# Fitting a helical minibinder to a bacterial virulence factor

This site on a bacterial virulence factor poses a mixed chemical problem. Nonpolar methionine and isoleucine side chains lie among charged residues and loop backbone, so a binder has to cover the greasy parts while leaving polar groups with water or a partner.

Target sequence: MADEFARITGYRLHMEKAQMAHYAIAFDLDTKAMKAAGLSAAQRTRIYQTEIPQALAQCGFTAHPQGSLYHTEAEQNPITAIMQLQSTLKTQAPSFCEYVRRVHVFRMEEWSDVTTLVSTKKLPAAPGPDAEEELEEQEEFDAA

Starting 63-residue binder: MRSIREALEALFDWLVENGDEEDFPQAGEAVYRLVYPEDREEVLRVMREYLPLALEEYRRRRQ

A model of the two together, with the target as the first chain:
């Protein structure tokens, strides 16, 4: 009886909304191609530390836990997120779009930083690295 | 908050103005994979109804 009524009216099906979720995005840049094209260290720093983070933040990917991995902090509509990635990356991150080798998006159920569980490093923390050291580390990660 | 239909129509309408023809099925597949399984039936229904209309409009604008 309830199924027959729902089938006849269809009313409950007109307003279906996607479940909101958290998403992560991971990518590889072709660092060798950037260098071969003549991009200076300052230009590559701008891509990694300004262009990409600003464009991804506009898409809702406001957390940057490591390397070339970003994730949302607020839940997103998955369909809107795809639309925003297309429009924002192509218009505001043209260097990303030119030099990217691969991009994946994941629906993120749960996430945990397990560094202390797997790291064998036991020395006291040194003072933080400067910006040049951070760029070199990120480019080594992408080159792998 | 937008419904699945409204969000998909907005996505494909954006592609009509700004995308390539190959983007339409790829965007549809990405949406299908990234929504929860419970939402996939509605996503497929909307795409079956709207995607051909959006592609027809895309092609018409390029004549």

No experiment stands behind these structures or binding outcomes; all are predictions. Each step is compared with the baseline, the best design so far, and only improvements carry forward.

## Step 1: E to W at position 38

With E to W at position 38, interaction with the target is predicted to be disfavoured. This helix 3 glutamate only grazes target Q19, yet the tryptophan variant cannot be placed reliably. So marginal a contact does not explain the loss.

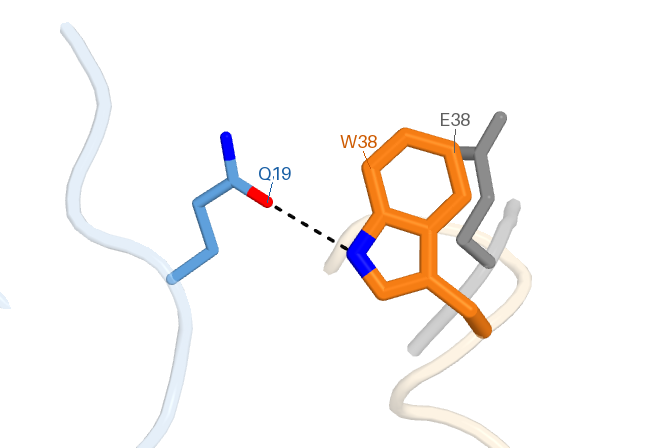
E to W at position 38 near target Q19, with the old side chain gray, the new orange and target residues blue. These views use one predicted model apiece and draw its polar contacts as dashes; the description keeps to bonds found in a majority of the models.

## Step 2: A to N at position 30, L to F at position 34

Modelling suggests that with N30 and F34 the binder loses affinity. In helix 2, A30 brushes target I82, while L34 rests against target Y23, I82, V105 and F106. The variant's binding mode is uncertain, but either larger side chain might crowd this patch.

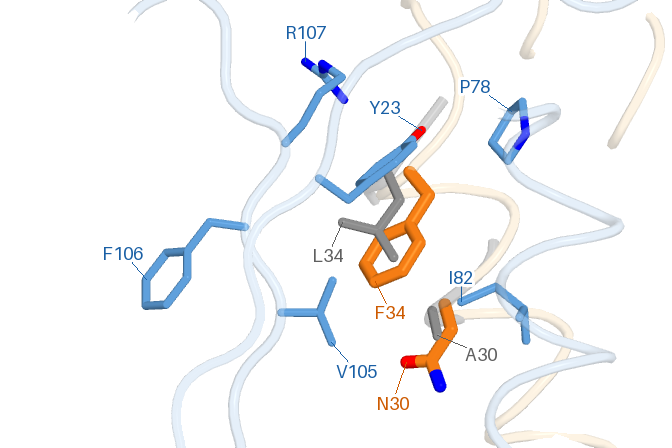
A to N at position 30 and L to F at position 34, near target Y23, I82 and V105.

## Step 3: I to V at position 4, L to W at position 8

Engineered into helix 1, V4 and W8 tighten predicted binding, and this variant becomes the baseline. Where L8 touched only target I79, W8 also reaches target L13 and M15, plausibly because its broad indole spans the nonpolar surfaces of helix and loop. V4 gives up isoleucine's contact with target I79 and its backbone hydrogen bond to target E16, but stays against E16 through A18 and adds target M15 and N77.

The binder also shifts: its R5 forms a backbone hydrogen bond with target M15, and its R2 meets target M83. Neither replacement can be credited alone.

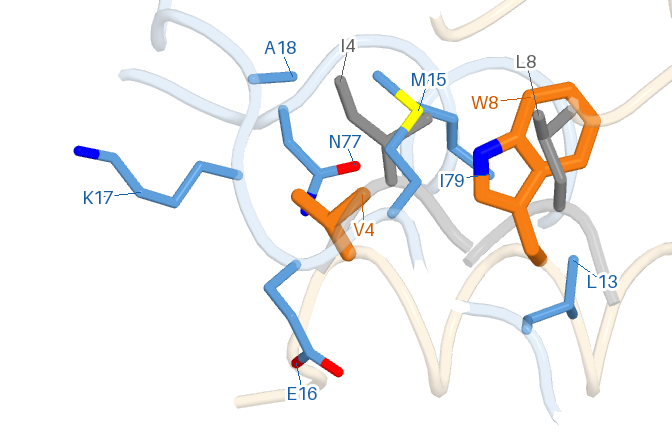
I to V at position 4 and L to W at position 8 near target L13, M15 and I79, with the old binder laid onto the new pose.

## Step 4: L to R at position 11

As a result of L to R at position 11, predicted affinity is lost. Arginine keeps this helix 1 position's contact with target M83 and adds a hydrogen bond to target Q86, while binder V4 leaves target E16 and K17. The new bond may not repay the loss of leucine's nonpolar fit.

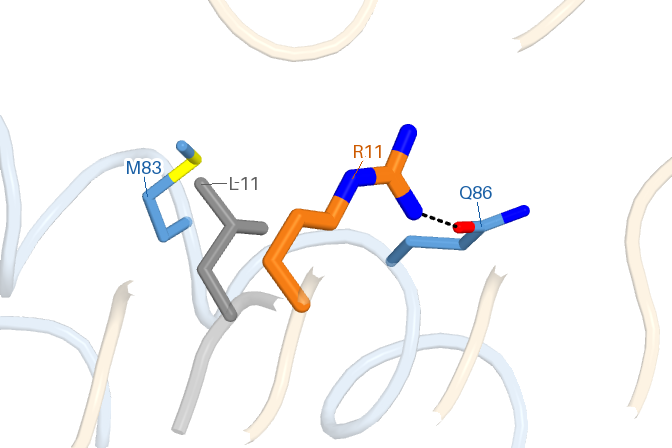
L to R at position 11, with target M83 and Q86.

## Step 5: F to T at position 12

If T replaces F at position 12, binding is expected to weaken greatly. F12 has no consistent target contact, yet the variant finds no dependable placement. The ring may support the binder's own fold, which a small, β-branched threonine would do poorly.

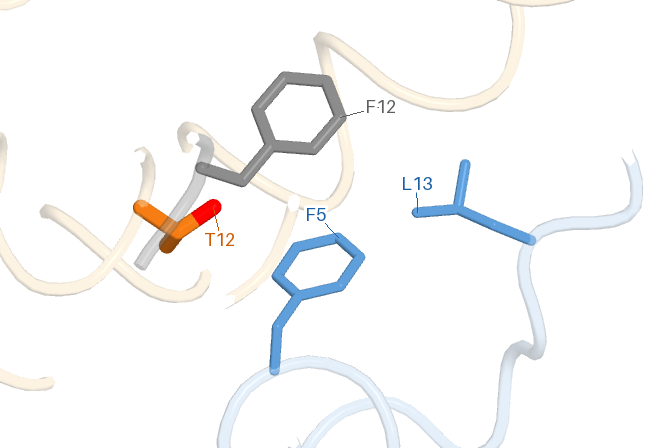
F to T at position 12, laid onto the earlier pose near target F5 and L13.

## Step 6: V to F at position 4, W to L at position 14

The binder with F4 and L14 should bind far less avidly than the baseline, as modelled. V4 fits against the target's M15 loop, and W14 covers target Q86, S87 and K90. Without a trustworthy complex, crowding at the first site and lost coverage at the second both remain possible.

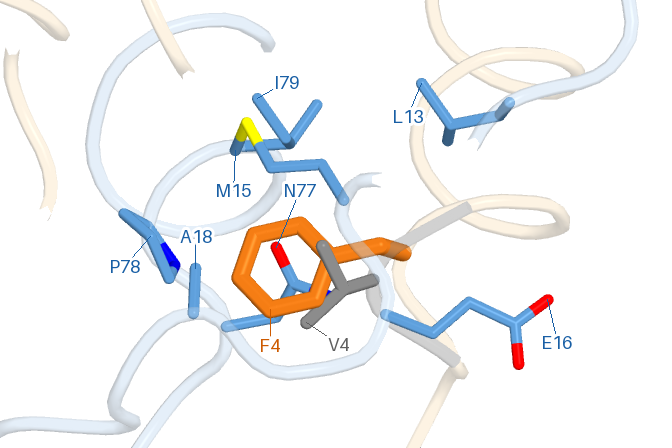
V to F at position 4, near target M15, E16, A18 and N77.

## Step 7: E to G at position 9, E to R at position 42

With G9 and R42, the computed interaction is strongly disfavoured. Position 9 loses target L13. As the binder shifts, position 42 trades target M15 for H14 and K17, hydrogen bonding to the H14 backbone. Lost nonpolar contact, or glycine destabilizing helix 1, could outweigh that bond.

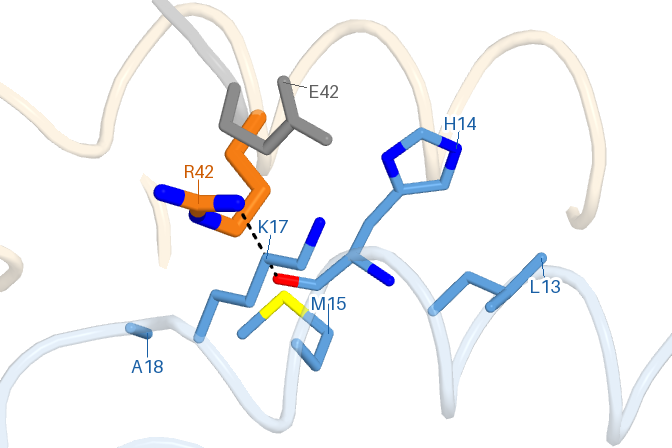
E to R at position 42, near target H14, M15 and K17.

## Step 8: L to I at position 11

Modelling suggests that L to I at position 11 costs much affinity. Leucine lies against target M83, whereas the isoleucine variant has no convincing docking. Since both are nonpolar and equal in size, shape or helix preference probably matters here.

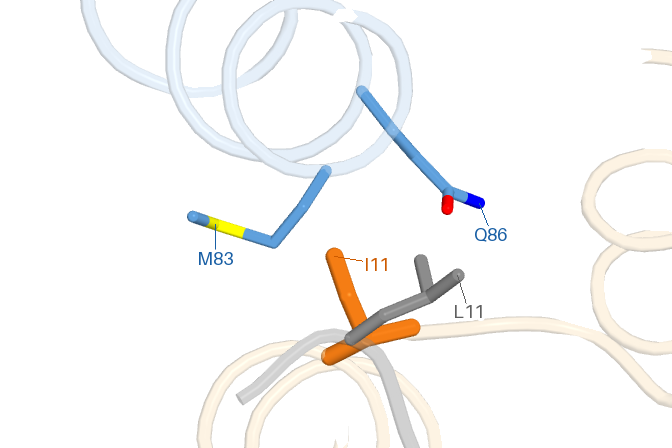
L to I at position 11, laid onto the earlier pose near target M83 and Q86.

## Step 9: F to N at position 12, L to H at position 34

Built into the baseline, N12 and H34 greatly loosen predicted binding. No reliable complex emerges. Histidine may be a poor match for leucine's nonpolar site around target I82 and V105, and asparagine removes the possibly structural F12 ring.

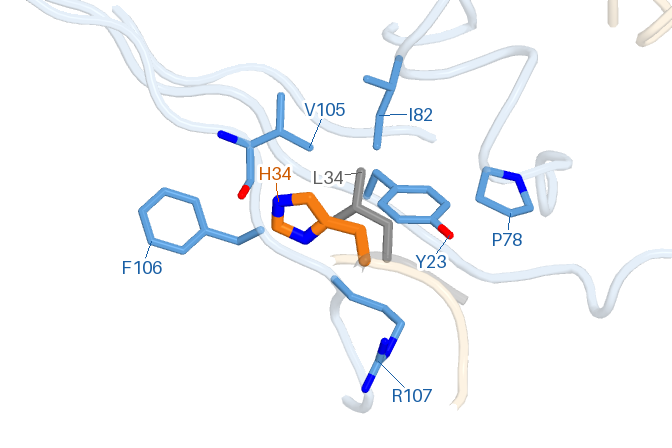
L to H at position 34, near target Y23, I82 and V105.

## Step 10: A to P at position 30, E to F at position 57

As a result of P30 and F57, much computed affinity is lost. Position 30 now only skims target I82, position 57 moves from target I8 to M1, and binder L34 loses target Y23. Proline, lacking an amide hydrogen, may distort helix 2, though its effect is not isolated.

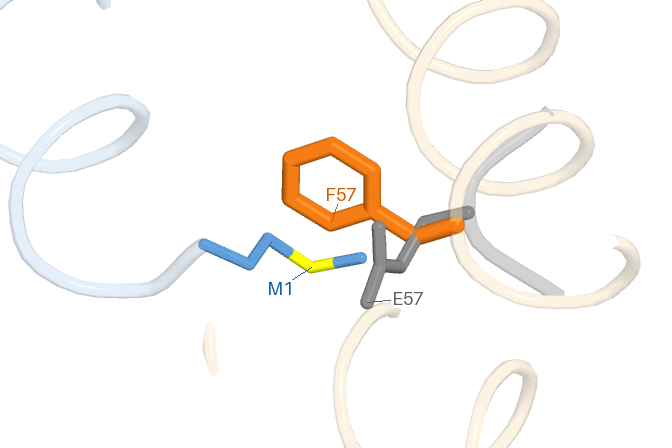
E to F at position 57 near target M1, with the old binder laid onto the new pose.

## Step 11: D to L at position 13, A to M at position 30

If L13 and M30 enter the binder, predicted binding weakens sharply. D13 hydrogen bonds to the backbone of target A2 and F5, which a leucine side chain cannot do. Methionine might also crowd target I82, where alanine fits. The variant's geometry is too uncertain to separate these ideas.

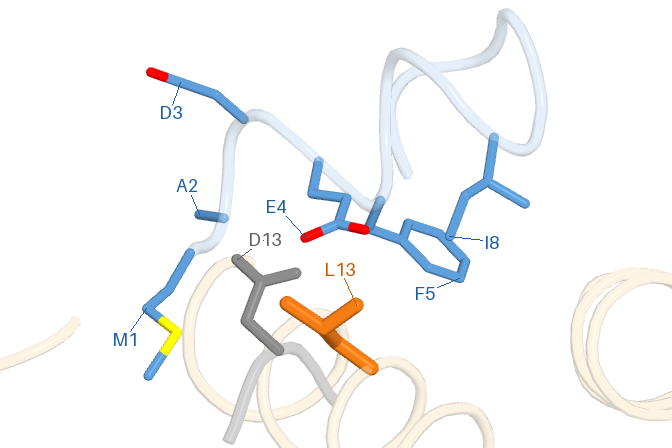
D to L at position 13, near target M1, A2 and F5.

## Step 12: D to Q at position 39, R to E at position 40

The binder with Q39 and E40 is expected to bind far less avidly. Binder R40 sits near target R107, so reversing its charge looks attractive, but D39 touches target A18 and hydrogen bonds to the target's Q19 backbone. The variant has no clear placement; disturbing that bond is one possible cause.

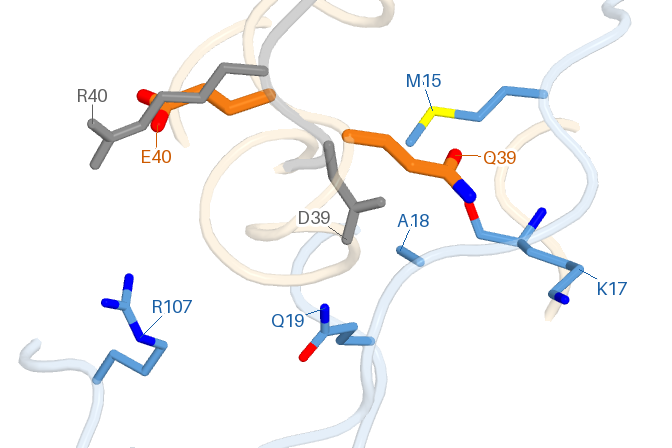
D to Q at position 39 and R to E at position 40, laid onto the earlier pose near target A18, Q19 and R107.

## Step 13: W to F at position 14

With W to F at position 14, predicted interaction is heavily disfavoured. Tryptophan lies across target Q86, S87 and K90, and the smaller ring yields no credible complex. Aromatic character alone seems insufficient, consistent with a need for the indole's reach.

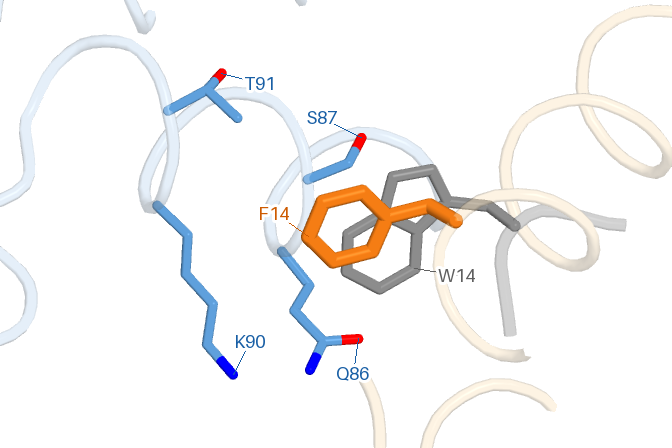
W to F at position 14, near target Q86, S87 and K90.

## Step 14: E to F at position 42

Modelling suggests that E to F at position 42 sharply reduces affinity. Glutamate touches target M15, and the variant's position on the target is unresolved. The contacts do not explain this, since phenylalanine ordinarily suits methionine.

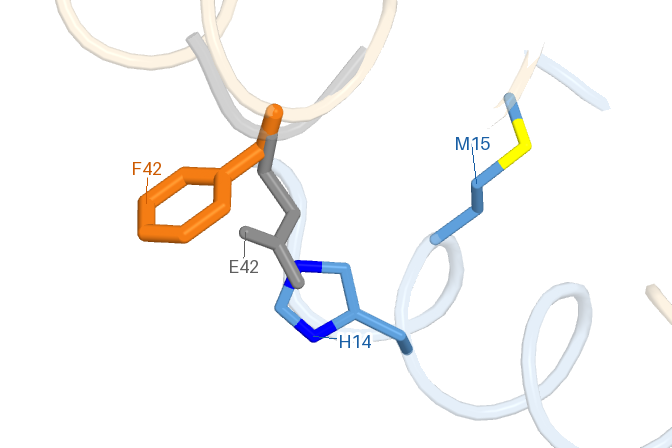
E to F at position 42, with target H14 and M15.

## Step 15: R to F at position 5, L to F at position 34

Engineered into the baseline, F5 and F34 loosen predicted binding greatly. The bound arrangement is uncertain, but phenylalanine cannot reproduce R5's salt bridge with target E16. A ring at position 34 may also fit badly beside target Y23, as suspected in step 2.

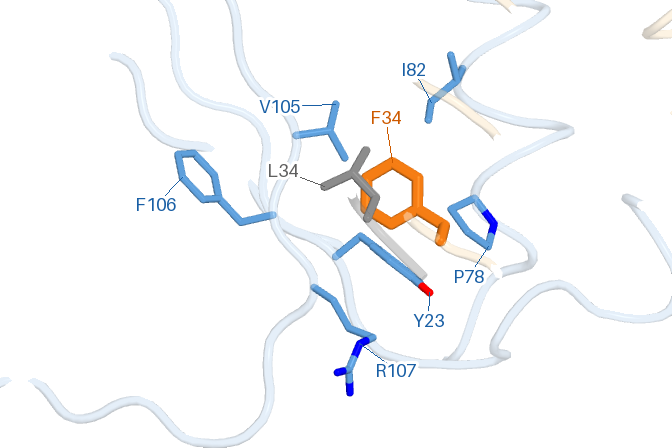
L to F at position 34, near target Y23, I82 and F106.

## Step 16: V to L at position 4, Y to S at position 36

With L4 and S36, much predicted affinity is lost. From a binder loop, Y36 lies against target Q19, R107 and E109 and hydrogen bonds to E109. Serine is probably too short for this, and leucine may misfit valine's site by target M15, though no dependable structure settles it.

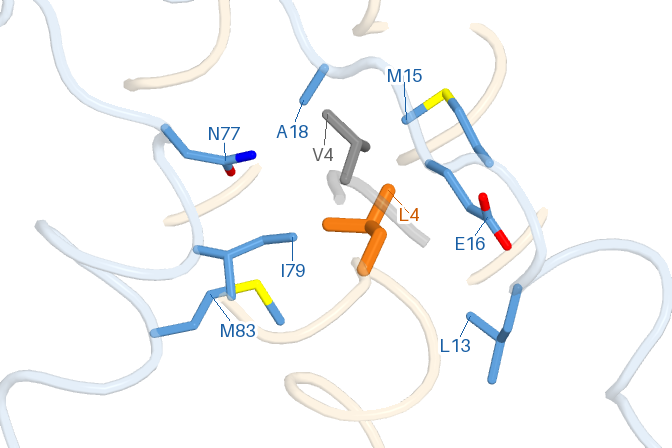
V to L at position 4, near target M15, A18 and N77.

## Step 17: R to Y at position 5, R to F at position 33

If Y5 and F33 are introduced, binding is expected to weaken substantially. R33 only brushes target R107, whereas R5 pairs with target E16. Losing that charge pair would fit step 15 too, but neither variant isolates it or docks convincingly.

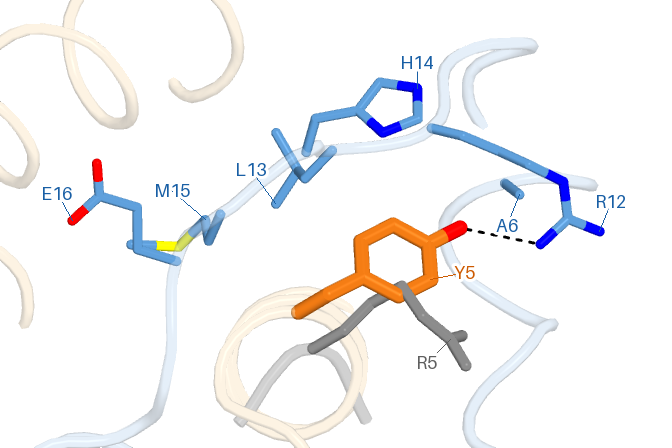
R to Y at position 5, near target L13, M15 and E16.

## Step 18: L to I at position 34

The binder with L to I at position 34 is predicted to bind far more avidly, and it becomes the baseline. Isoleucine retains target Y23 and I82 and the backbone hydrogen bond to target R107, while exchanging target V105 and F106 for P78. Elsewhere, binder E57 leaves target I8.

This replacement stands alone, so it earns the credit. Branching nearer the backbone plausibly suits the surface around target P78 and I82. The same swap hurts the prediction at position 11, so its value depends on the surroundings.

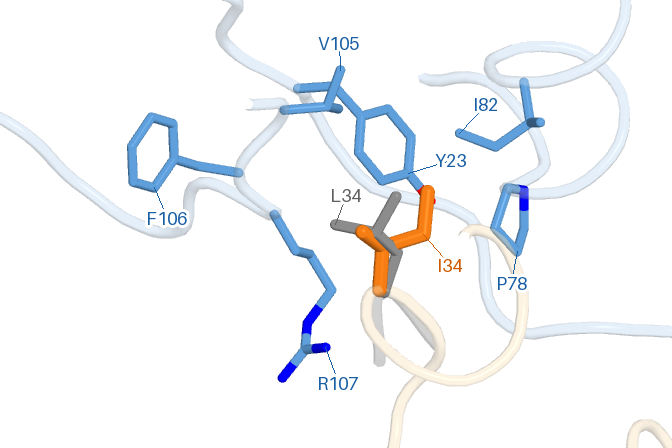
L to I at position 34, near target Y23, P78, I82 and R107.

## What the predictions favour

The best design comes from step 18 and carries V4, W8 and I34. It is predicted to bind far better than the start, with a confidently modelled interface.

Final sequence: MRSVREAWEALFDWLVENGDEEDFPQAGEAVYRIVYPEDREEVLRVMREYLPLALEEYRRRRQ

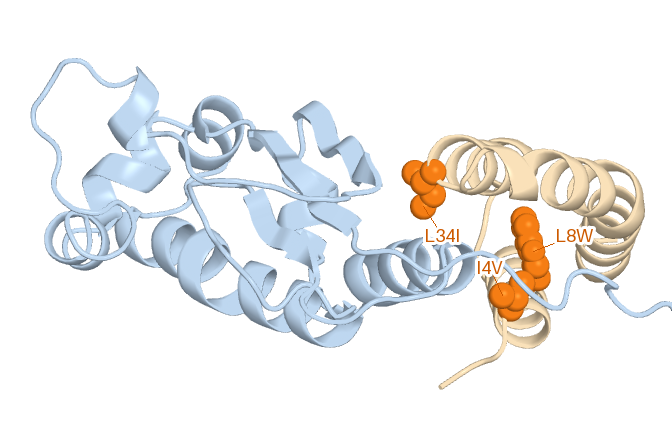
The final complex, with the target pale blue, the binder pale orange and side chains that differ from the start as orange spheres.

The predictions favour closely fitted nonpolar side chains on the binder: isoleucine at 34 against target Y23, P78 and I82, leucine at 11 against target M83, and tryptophan at 14 across target Q86, S87 and K90. Compact V4 and broad W8 are favoured as a pair around target M15.

The favoured design also keeps its polar links, from R5 to target E16, D23 to target K90, Y36 to target E109 and D39 to the target's Q19 backbone, although none is tested alone.

The models argue against charge or β-branching at 11, a smaller ring at 14, small polar residues at 12, tryptophan at 38 and phenylalanine at 42. With less certainty, because these come only in paired replacements, they also discourage rings at 34, larger residues at 4 or 30, and glycine or proline within the helices.